A phenylalanine in a loop between helices marked the site addressed on the target, a sequence from the carbamoylphosphate synthase large subunit of Solibacillus. The binder was a nanobody (VHH).

Target sequence: MPENGYDNYEVEAVLNTINRELAHKYIITELMIRTLERDRQHTEAFKMKDVMDKLFEQAIRKAKDELLALKNEMGKIGLRKQDEKKLDDTVTVYYFVQRGISDELRYMNYALRNHTMKEIERLLNIK

Starting nanobody sequence: EVQLVESGGGLVQAGGSLRLSCVASGISIAGGFNAWYRQPPGNERDWVATIYLRLTFYADSVKGRFTVSRDNAKNTLYLQMNSLEPEDTATYYCWDSIAEIWGQGTLVTVSS

Co-folded model of the target and the binder:
């Protein structure tokens, strides 16, 4: 724990709600990995397979490293994902618990897609 | 209903230009692979160009002459074809990786 104002901020965040920012980062990073793995399946469809496969391999490895760091950070505050449920074609809900406090994060599916694309672009260093 | 619809094909003289469009409906093409293929008369379907996010890739035969782009707001894939040659004559198809579907094709004829 930081020795200054962060102590007050961390306590206040725990008392009011789960760490929704950390939960959001976990959700998007996990989706990024799923999306990259799905898209890697199609790299064989064109003649630049070797270049694209190396690009995806490096991106997936980096994303998995980021996910492990997020899991460690979540563990320090007792945050974990319990479930996810696609309610329909437009909405997905993620369920989290932090030290006995339950919360849910609701997303429009287009927003999940947009966040995931932005994170993949960052990971691939695309401007 | 999920579909891709190509347009913009036609007859053009060698050295000319055409712009093909592929409008997607029922799905968003953002975030997946989109590609252009072409099938010359009596031949197999050949890869032309691919776009993934902002990365683009081209067959050697079209590099420097063709440009693939995507307008996510219009849910449309484009192929700008410059310096056309008679060997570019083909039916051009767009493809989407998320739905794994093809469009119906648009015919491009390049006369000498």
């Amino acid at each position: 724990m930081p020795e200054n104002g962060y102590d007050n901020y961390e306590v206040e965040a725990v008392l009011n709600t789960i760490n929704r920012e950390l939960a959001h980062k976990y959700i998007i990073t996990e989706l990024m990995i799923r999306t990259l793995e799905r898209d890697r399946q199609h790299t064989e469809a064109f003649k630049m397979k070797d270049v694209m496969d190396k690009l995806f391999e490096q991106a997936i490895r980096k994303a998995k490293d980021e996910l492990l760091a997020l899991k460690n950070e979540m563990g320090k505050i007792g945050l974990r994902k319990q479930d996810e449920k696609k309610l329909d074609d437009t909405v997905t809900v993620y369920y989290f618990v932090q030290r006995g406090i339950s919360d849910e994060l609701r997303y429009m599916n287009y927003a999940l897609r947009n966040h995931t694309m932005k994170e993949i672009e960052r990971l691939l260093n695309i401007k | 209903e999920v579909q891709l619809v190509e347009s913009g094909g036609g007859l053009v003289q060698a050295g000319g230009s055409l712009r093909l469009s592929c409008v997607a409906s029922g799905i968003s093409i953002a975030g997946g692979f989109n590609a252009w293929y072409r099938q010359p008369p009596g031949n197999e379907r050949d890869w032309v160009a691919t776009i993934y996010l902002r990365l683009t890739f081209y067959a050697d035969s079209v590099k420097g002459r063709f440009t693939v782009s995507r307008d996510n707001a219009k849910n449309t894939l484009y192929l700008q074809m410059n310096s056309l040659e008679p060997e570019d004559t083909a039916t051009y198809y767009c493809w989407d990786s998320i739905a794994e579907i093809w469009g119906q094709g648009t015919l491009v004829t390049v006369s000498s």

All structures and all effects on binding were computational predictions, not measurements. Residues were numbered sequentially along each chain, not by an antibody scheme. Each mutant was made from and compared with the reference, meaning the best design so far, and its mutations were carried forward only if it improved on that design.

In the starting model, binder Phe33 in CDR1 lay against the loop phenylalanine, target Phe46, and the neighbouring helices. CDR2 reached from this patch to the target's C-terminal residues, while CDR3 gathered around target His42. The nanobody's framework met the target loop through Tyr37 and Trp47.

## Mutant 1

Mutation of Ala30 to Asn, Phe33 to Lys, Thr50 to Asn and Phe57 to Trp greatly worsened predicted binding. In the reference, binder Phe33 nestled among target Asp39, His42, Thr43, Phe46, Met52 and Phe56, and binder Thr50 also touched Phe46. The mutant could not be placed reliably, so its contacts were unknown. Bringing a charge and an amide into this largely nonpolar patch was a plausible cause, although no mutation was isolated.

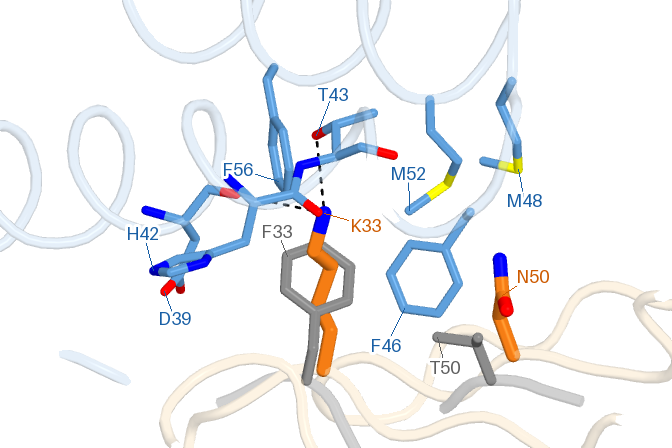
Phe33 to Lys and Thr50 to Asn near target Asp39, Phe46 and Phe56, with old side chains gray, new ones orange and target residues blue. Each close-up shows one of several predicted models, with close polar atoms joined by dashes; some don't hold up in repeat predictions, and the text doesn't count them.

## Mutant 2

With Phe33 to Tyr, Phe57 to Ile, Ser97 to Tyr and Glu100 to Asp, the modelled complex seemed more loosely bound. Binder Ser97 and Glu100 in CDR3 had both rested against target His42, with Ser97 hydrogen bonding to it through the backbone. No dependable pose emerged, but a bulky ring at 97 or an added hydroxyl at 33 may have crowded this histidine.

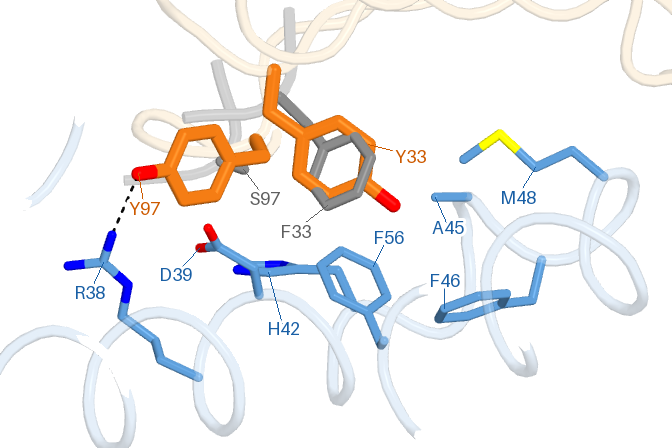
Phe33 to Tyr and Ser97 to Tyr near target Asp39, His42 and Phe46.

## Mutant 3

The combination of Thr50 to Pro, Tyr52 to Phe, Phe57 to Ile and Ser97 to Phe was predicted to be worse than the reference. Binder Tyr52 in CDR2 had hydrogen bonded to target Asp39, which a phenylalanine side chain cannot do. Proline, lacking a backbone NH, might also have disturbed the strand at position 50. The new geometry was too uncertain to confirm either idea.

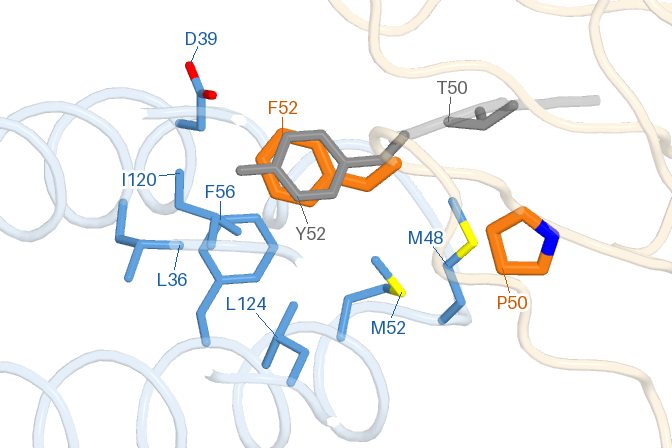
Tyr52 to Phe and Thr50 to Pro near target Asp39, Met52 and Phe56.

## Mutant 4

Changing Gly31 to Asp, Tyr52 to Lys, Phe57 to Ser and Glu100 to Arg left the nanobody a much weaker predicted binder. It lost the ring of Tyr52, which had met target Asp39 and Phe56, and that of Phe57, which had covered target Met48 and Met52. Binder Gly31 had grazed target Asp39, so an aspartate there may have added repulsion, although the mutant's position was unresolved.

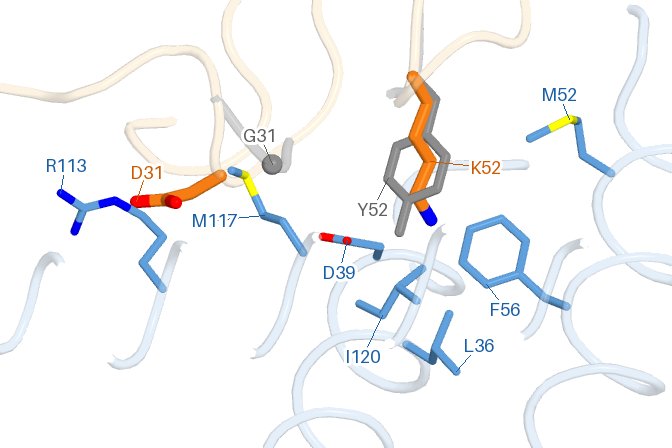
Tyr52 to Lys and Gly31 to Asp, overlaid on the reference pose, near target Asp39, Phe56 and Met117.

## Mutant 5

Put simply, Ser28 to Ala was expected to leave the binder sticking about as tightly as before. This CDR1 serine had only brushed target Arg113, and alanine kept no steady contact, suggesting that the hydroxyl contributed little. Elsewhere, binder Arg54 gained a hydrogen bond to the backbone of target Ile126, without evident net benefit. The mutation was not retained.

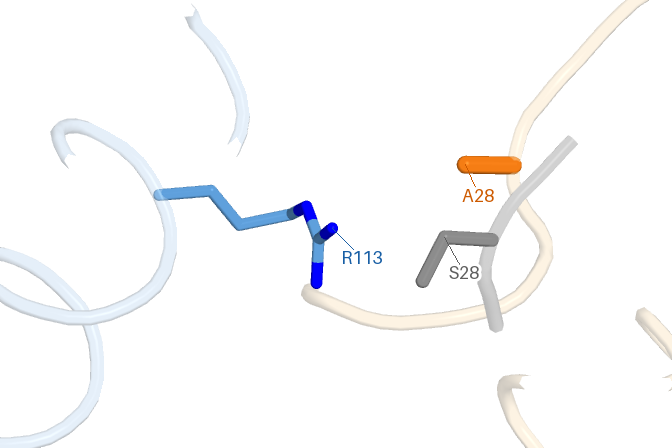
Ser28 to Ala beside target Arg113.

## Mutant 6

Relative to the reference, Ala30 to Ser, Phe33 to Leu, Tyr52 to Leu and Glu100 to Lys gave weaker computed binding. Binder Phe33 and Tyr52 had both pressed against target Asp39 and Phe56. Leucine preserved their hydrophobic character but offered neither a flat ring nor a hydroxyl. Shape may therefore have mattered here, though the accompanying mutations and an uncertain pose limited that inference.

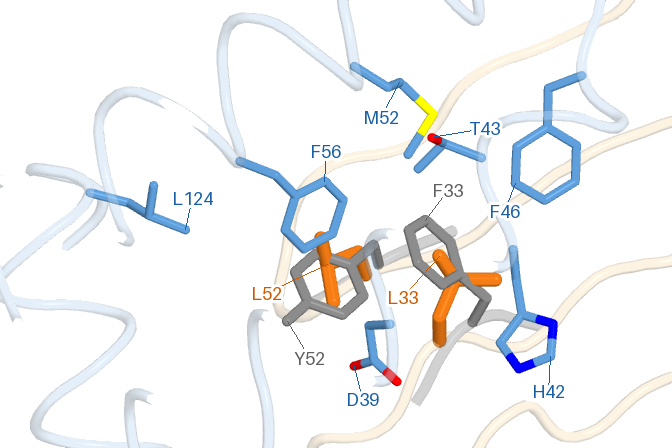
Phe33 to Leu and Tyr52 to Leu near target Asp39, Phe46 and Phe56.

## Mutant 7

The single mutation Leu53 to Asp worsened predicted binding. Binder Leu53 in CDR2 had leaned on target Ile120, Glu121 and Ile126, at the end of the last helix and in the tail beyond it. No trustworthy pose was obtained for the mutant. A short, strongly hydrated carboxylate probably suited the isoleucines poorly and may also have been repelled by Glu121.

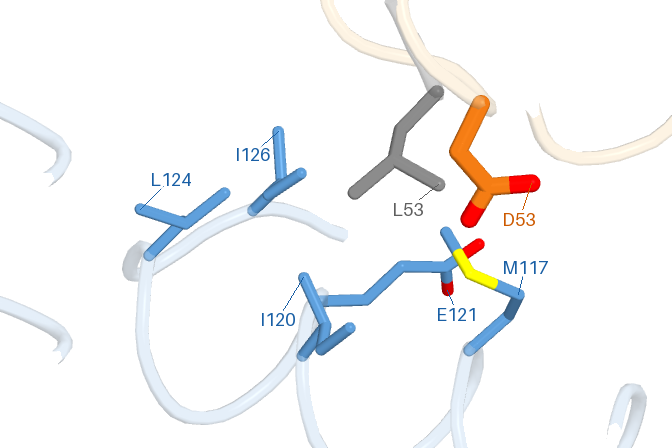
Leu53 to Asp near target Ile120, Glu121 and Ile126.

## Mutant 8

With Ser28 to Asn, Tyr52 to Phe, Phe57 to Pro and Ile98 to Leu, the modelled complex seemed far more loosely bound. Binder Ser28 and Ile98 had been peripheral, making the CDR2 mutations the likelier causes. These removed the hydroxyl facing target Asp39 and replaced the ring over target Met48 and Met52 with a backbone-constraining proline. The resulting contacts could not be established.

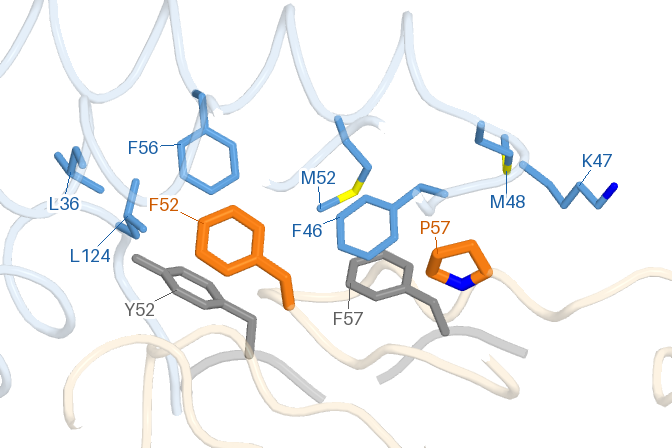
Tyr52 to Phe and Phe57 to Pro near target Met48, Met52 and Phe56.

## Mutant 9

The set Tyr52 to Lys, Arg54 to His, Phe57 to Tyr and Ser97 to Val was computed to be far worse than the reference. Binder Arg54 had lain along target Ile126 and hydrogen bonded to the backbone of target Lys127, a reach that histidine may have lacked. As in mutant 4, lysine replaced a central aromatic residue, but without a credible pose the loss could not be apportioned.

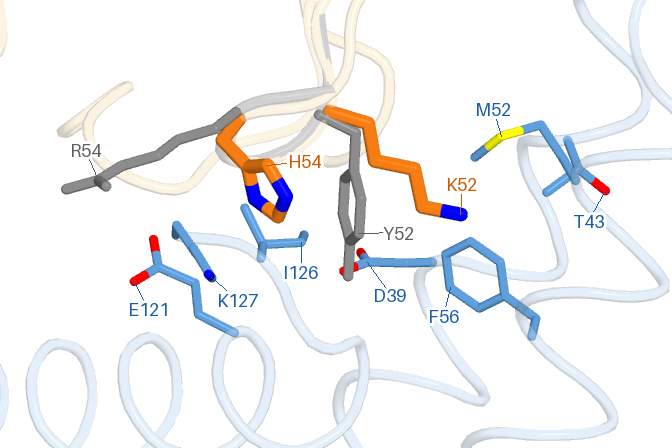
Tyr52 to Lys and Arg54 to His, overlaid on the reference pose, near target Asp39, Ile126 and Lys127.

## Mutant 10

Changing Ser28 to Asn, Tyr52 to Asn, Leu55 to Asp and Ile98 to Asn produced a much weaker predicted binder. In the reference, binder Leu55 contacted target Ile126, and binder Tyr52 lay against target Phe56. Small polar replacements presumably deprived CDR2 of the nonpolar surface that matched these residues, although the model settled on no clear arrangement.

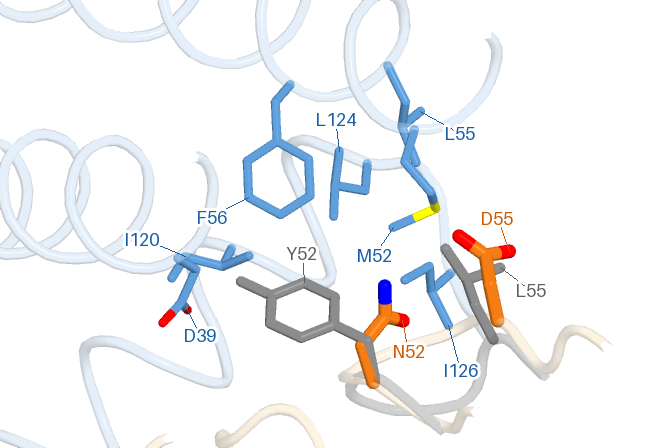
Binder Tyr52 to Asn and Leu55 to Asp, overlaid on the reference pose, near target Asp39, Phe56 and Ile126.

## Mutant 11

Leu53 to Asn alone was predicted to make the binder stick less tightly. As with aspartate, the new contacts were undetermined. Because asparagine is neutral, repulsion from target Glu121 could not explain both results. More probably, both short polar side chains were poor substitutes for leucine against target Ile120 and Ile126.

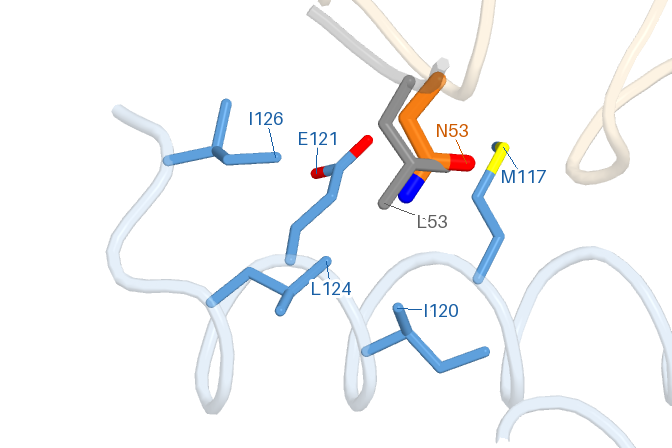
Leu53 to Asn near target Ile120, Glu121 and Ile126.

## Mutant 12

Against the reference, Arg54 to Gln, Leu55 to Ile, Phe57 to Leu and Ser97 to His gave weaker modelled binding. Binder Arg54 and Leu55 had shared target Ile126, while binder Ser97 had adjoined target His42. Reshaping the CDR2 side chains may have loosened their fit, or histidine may have been too large at 97. The poorly defined complex did not distinguish these possibilities.

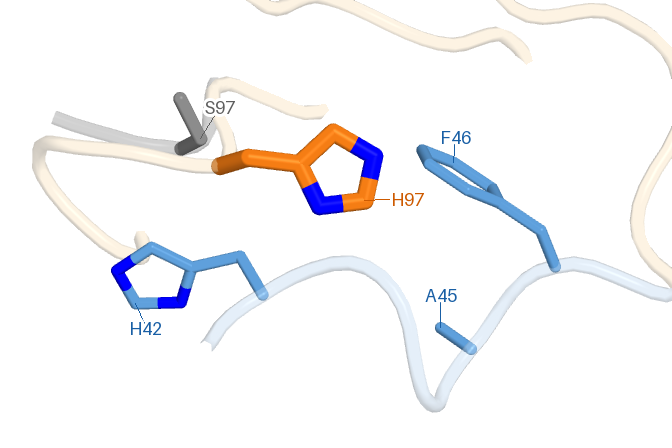
Ser97 to His near target His42, Ala45 and Phe46.

## Mutant 13

Mutation of Ser28 to Ile, Tyr52 to Phe, Leu55 to Gln and Ser97 to Thr worsened predicted binding. The binder again lacked the hydroxyl that had engaged target Asp39, and a polar amide replaced the leucine next to target Ile126. Either could have contributed, but the mutant's placement was unreliable and the effects were not separable.

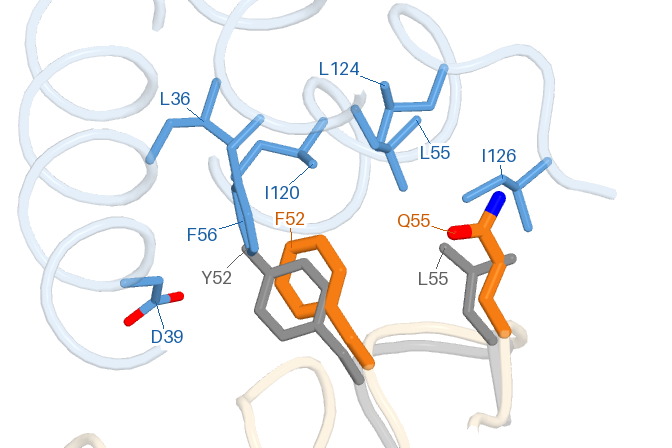
Binder Tyr52 to Phe and Leu55 to Gln near target Asp39, Phe56 and Ile126.

## Mutant 14

With Tyr52 to Phe alone, the modelled complex seemed more loosely bound. Only the hydroxyl was removed, yet the binder could no longer be positioned with confidence. This implied that the hydrogen bond to target Asp39 mattered and that a ring against target Phe56 was not sufficient. The same loss probably contributed to mutants 3, 8 and 13.

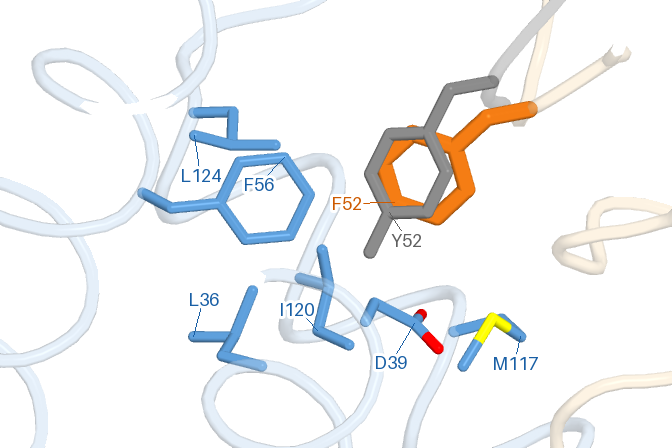
Tyr52 to Phe near target Leu36, Asp39 and Phe56.

## Mutant 15

Thr50 to Trp was computed to be roughly equivalent to the reference. The larger side chain kept the contact with target Phe46 and extended to target Met52, but binder Tyr37 lost its hydrogen bond to the backbone of target Ala45. The gain and the loss may have cancelled. Position 50 thus appeared to tolerate bulk, and the starting design remained the reference.

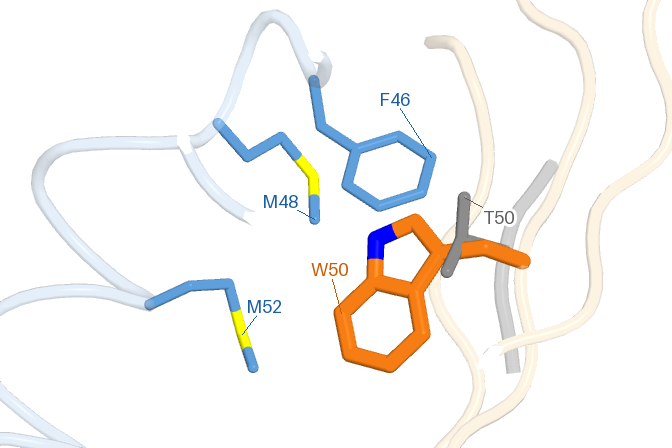
Thr50 to Trp near target Phe46, Met48 and Met52.

## Mutant 16

Changing Leu53 to His made the nanobody a stronger predicted binder. Histidine kept the contacts with target Ile120 and Glu121 and exchanged target Ile126 for Met117. Its ring may have offered a packing surface that aspartate and asparagine lacked, with a polarity compatible with the glutamate, although no hydrogen bond was seen. This mutant became the reference.

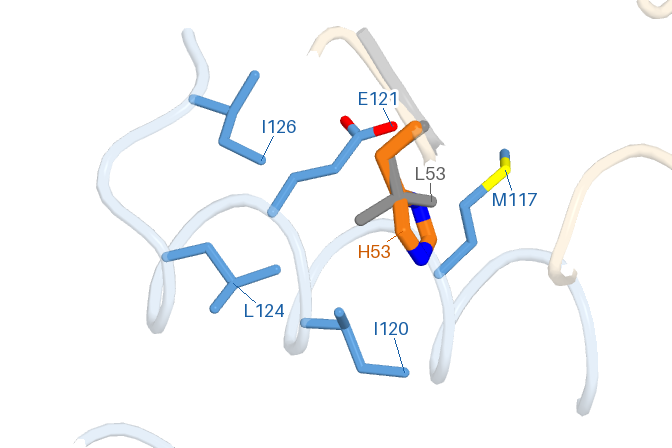
Leu53 to His near target Met117, Ile120, Glu121 and Ile126.

## Mutant 17

Together, Ala30 to Tyr, Thr50 to Val, His53 to Val and Ile98 to Val were predicted to make the binder stick far more tightly than the new reference. Binder Ala30 in CDR1 had only skimmed target Met117 in that design. Tyrosine lay against the methionine, hydrogen bonded to target Glu121 and used its backbone to bond to target Arg113. Binder Val53 kept target Met117 and Glu121 and traded Ile120 for Ile126. Binder Val50 touched target Phe46 as threonine had, but with a wholly nonpolar side chain, and binder Val98 remained marginal beside target Arg38.

Elsewhere, the backbone of binder Gly31 gained a hydrogen bond to target Arg38, and binder Tyr52 reached Met117, while the backbone bond from binder Ser97 to target His42 was lost. Better anchoring of CDR1 by Tyr30 was a plausible explanation, but no mutant tested it alone. All four mutations were retained.

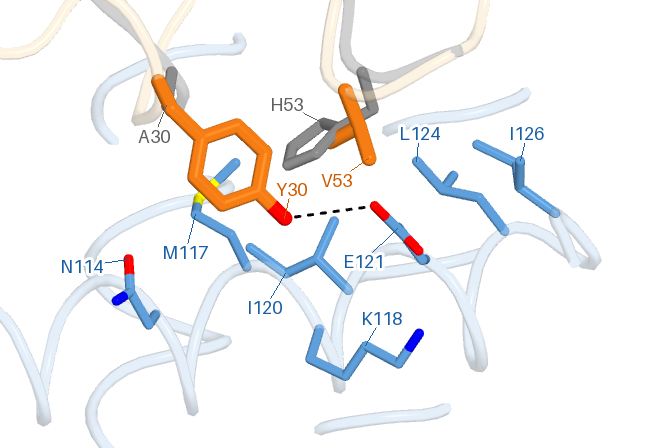
His53 to Val and Ala30 to Tyr near target Met117, Ile120, Glu121 and Ile126.

## Final design and preferences of the site

Mutant 17 was the best design overall, differing from the start by Ala30 to Tyr, Thr50 to Val, Leu53 to Val and Ile98 to Val. Its predicted binding was far better than that of the starting nanobody, and its interface was modelled with moderate confidence.

Final nanobody sequence: EVQLVESGGGLVQAGGSLRLSCVASGISIYGGFNAWYRQPPGNERDWVAVIYVRLTFYADSVKGRFTVSRDNAKNTLYLQMNSLEPEDTATYYCWDSVAEIWGQGTLVTVSS

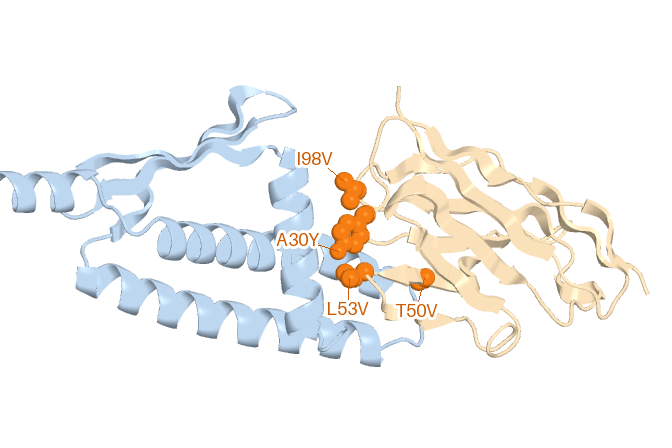
The whole final complex, with the target pale blue, the binder pale orange and side chains that differ from the start as orange spheres.

The predictions favored an aromatic core of binder Phe33 and Tyr52, set against the target surface formed by Asp39, Phe46 and Phe56. The evidence was clearest for Tyr52, which needed its hydroxyl. Binder Phe57 covered target Met52, Trp95 and Ser97 adjoined target His42, and Leu55 met target Ile126. Binder Arg54 held the target's tail and, in the final model, formed a salt bridge with target Glu121. Apart from Tyr52, none of these residues was mutated alone, so the case for keeping them was less direct.

At binder position 53, the predictions favored a side chain able to fit against the target's last helix: histidine, or valine within the final combination. That combination also placed tyrosine at 30, spanning target Met117 and Glu121, and valine at 50 against target Phe46. Alanine at 28 and tryptophan at 50 made little difference. The predictions argued against phenylalanine at 52, against aspartate or asparagine at 53, and against combinations that replaced the binder's aromatic contacts with charged, small polar or proline residues.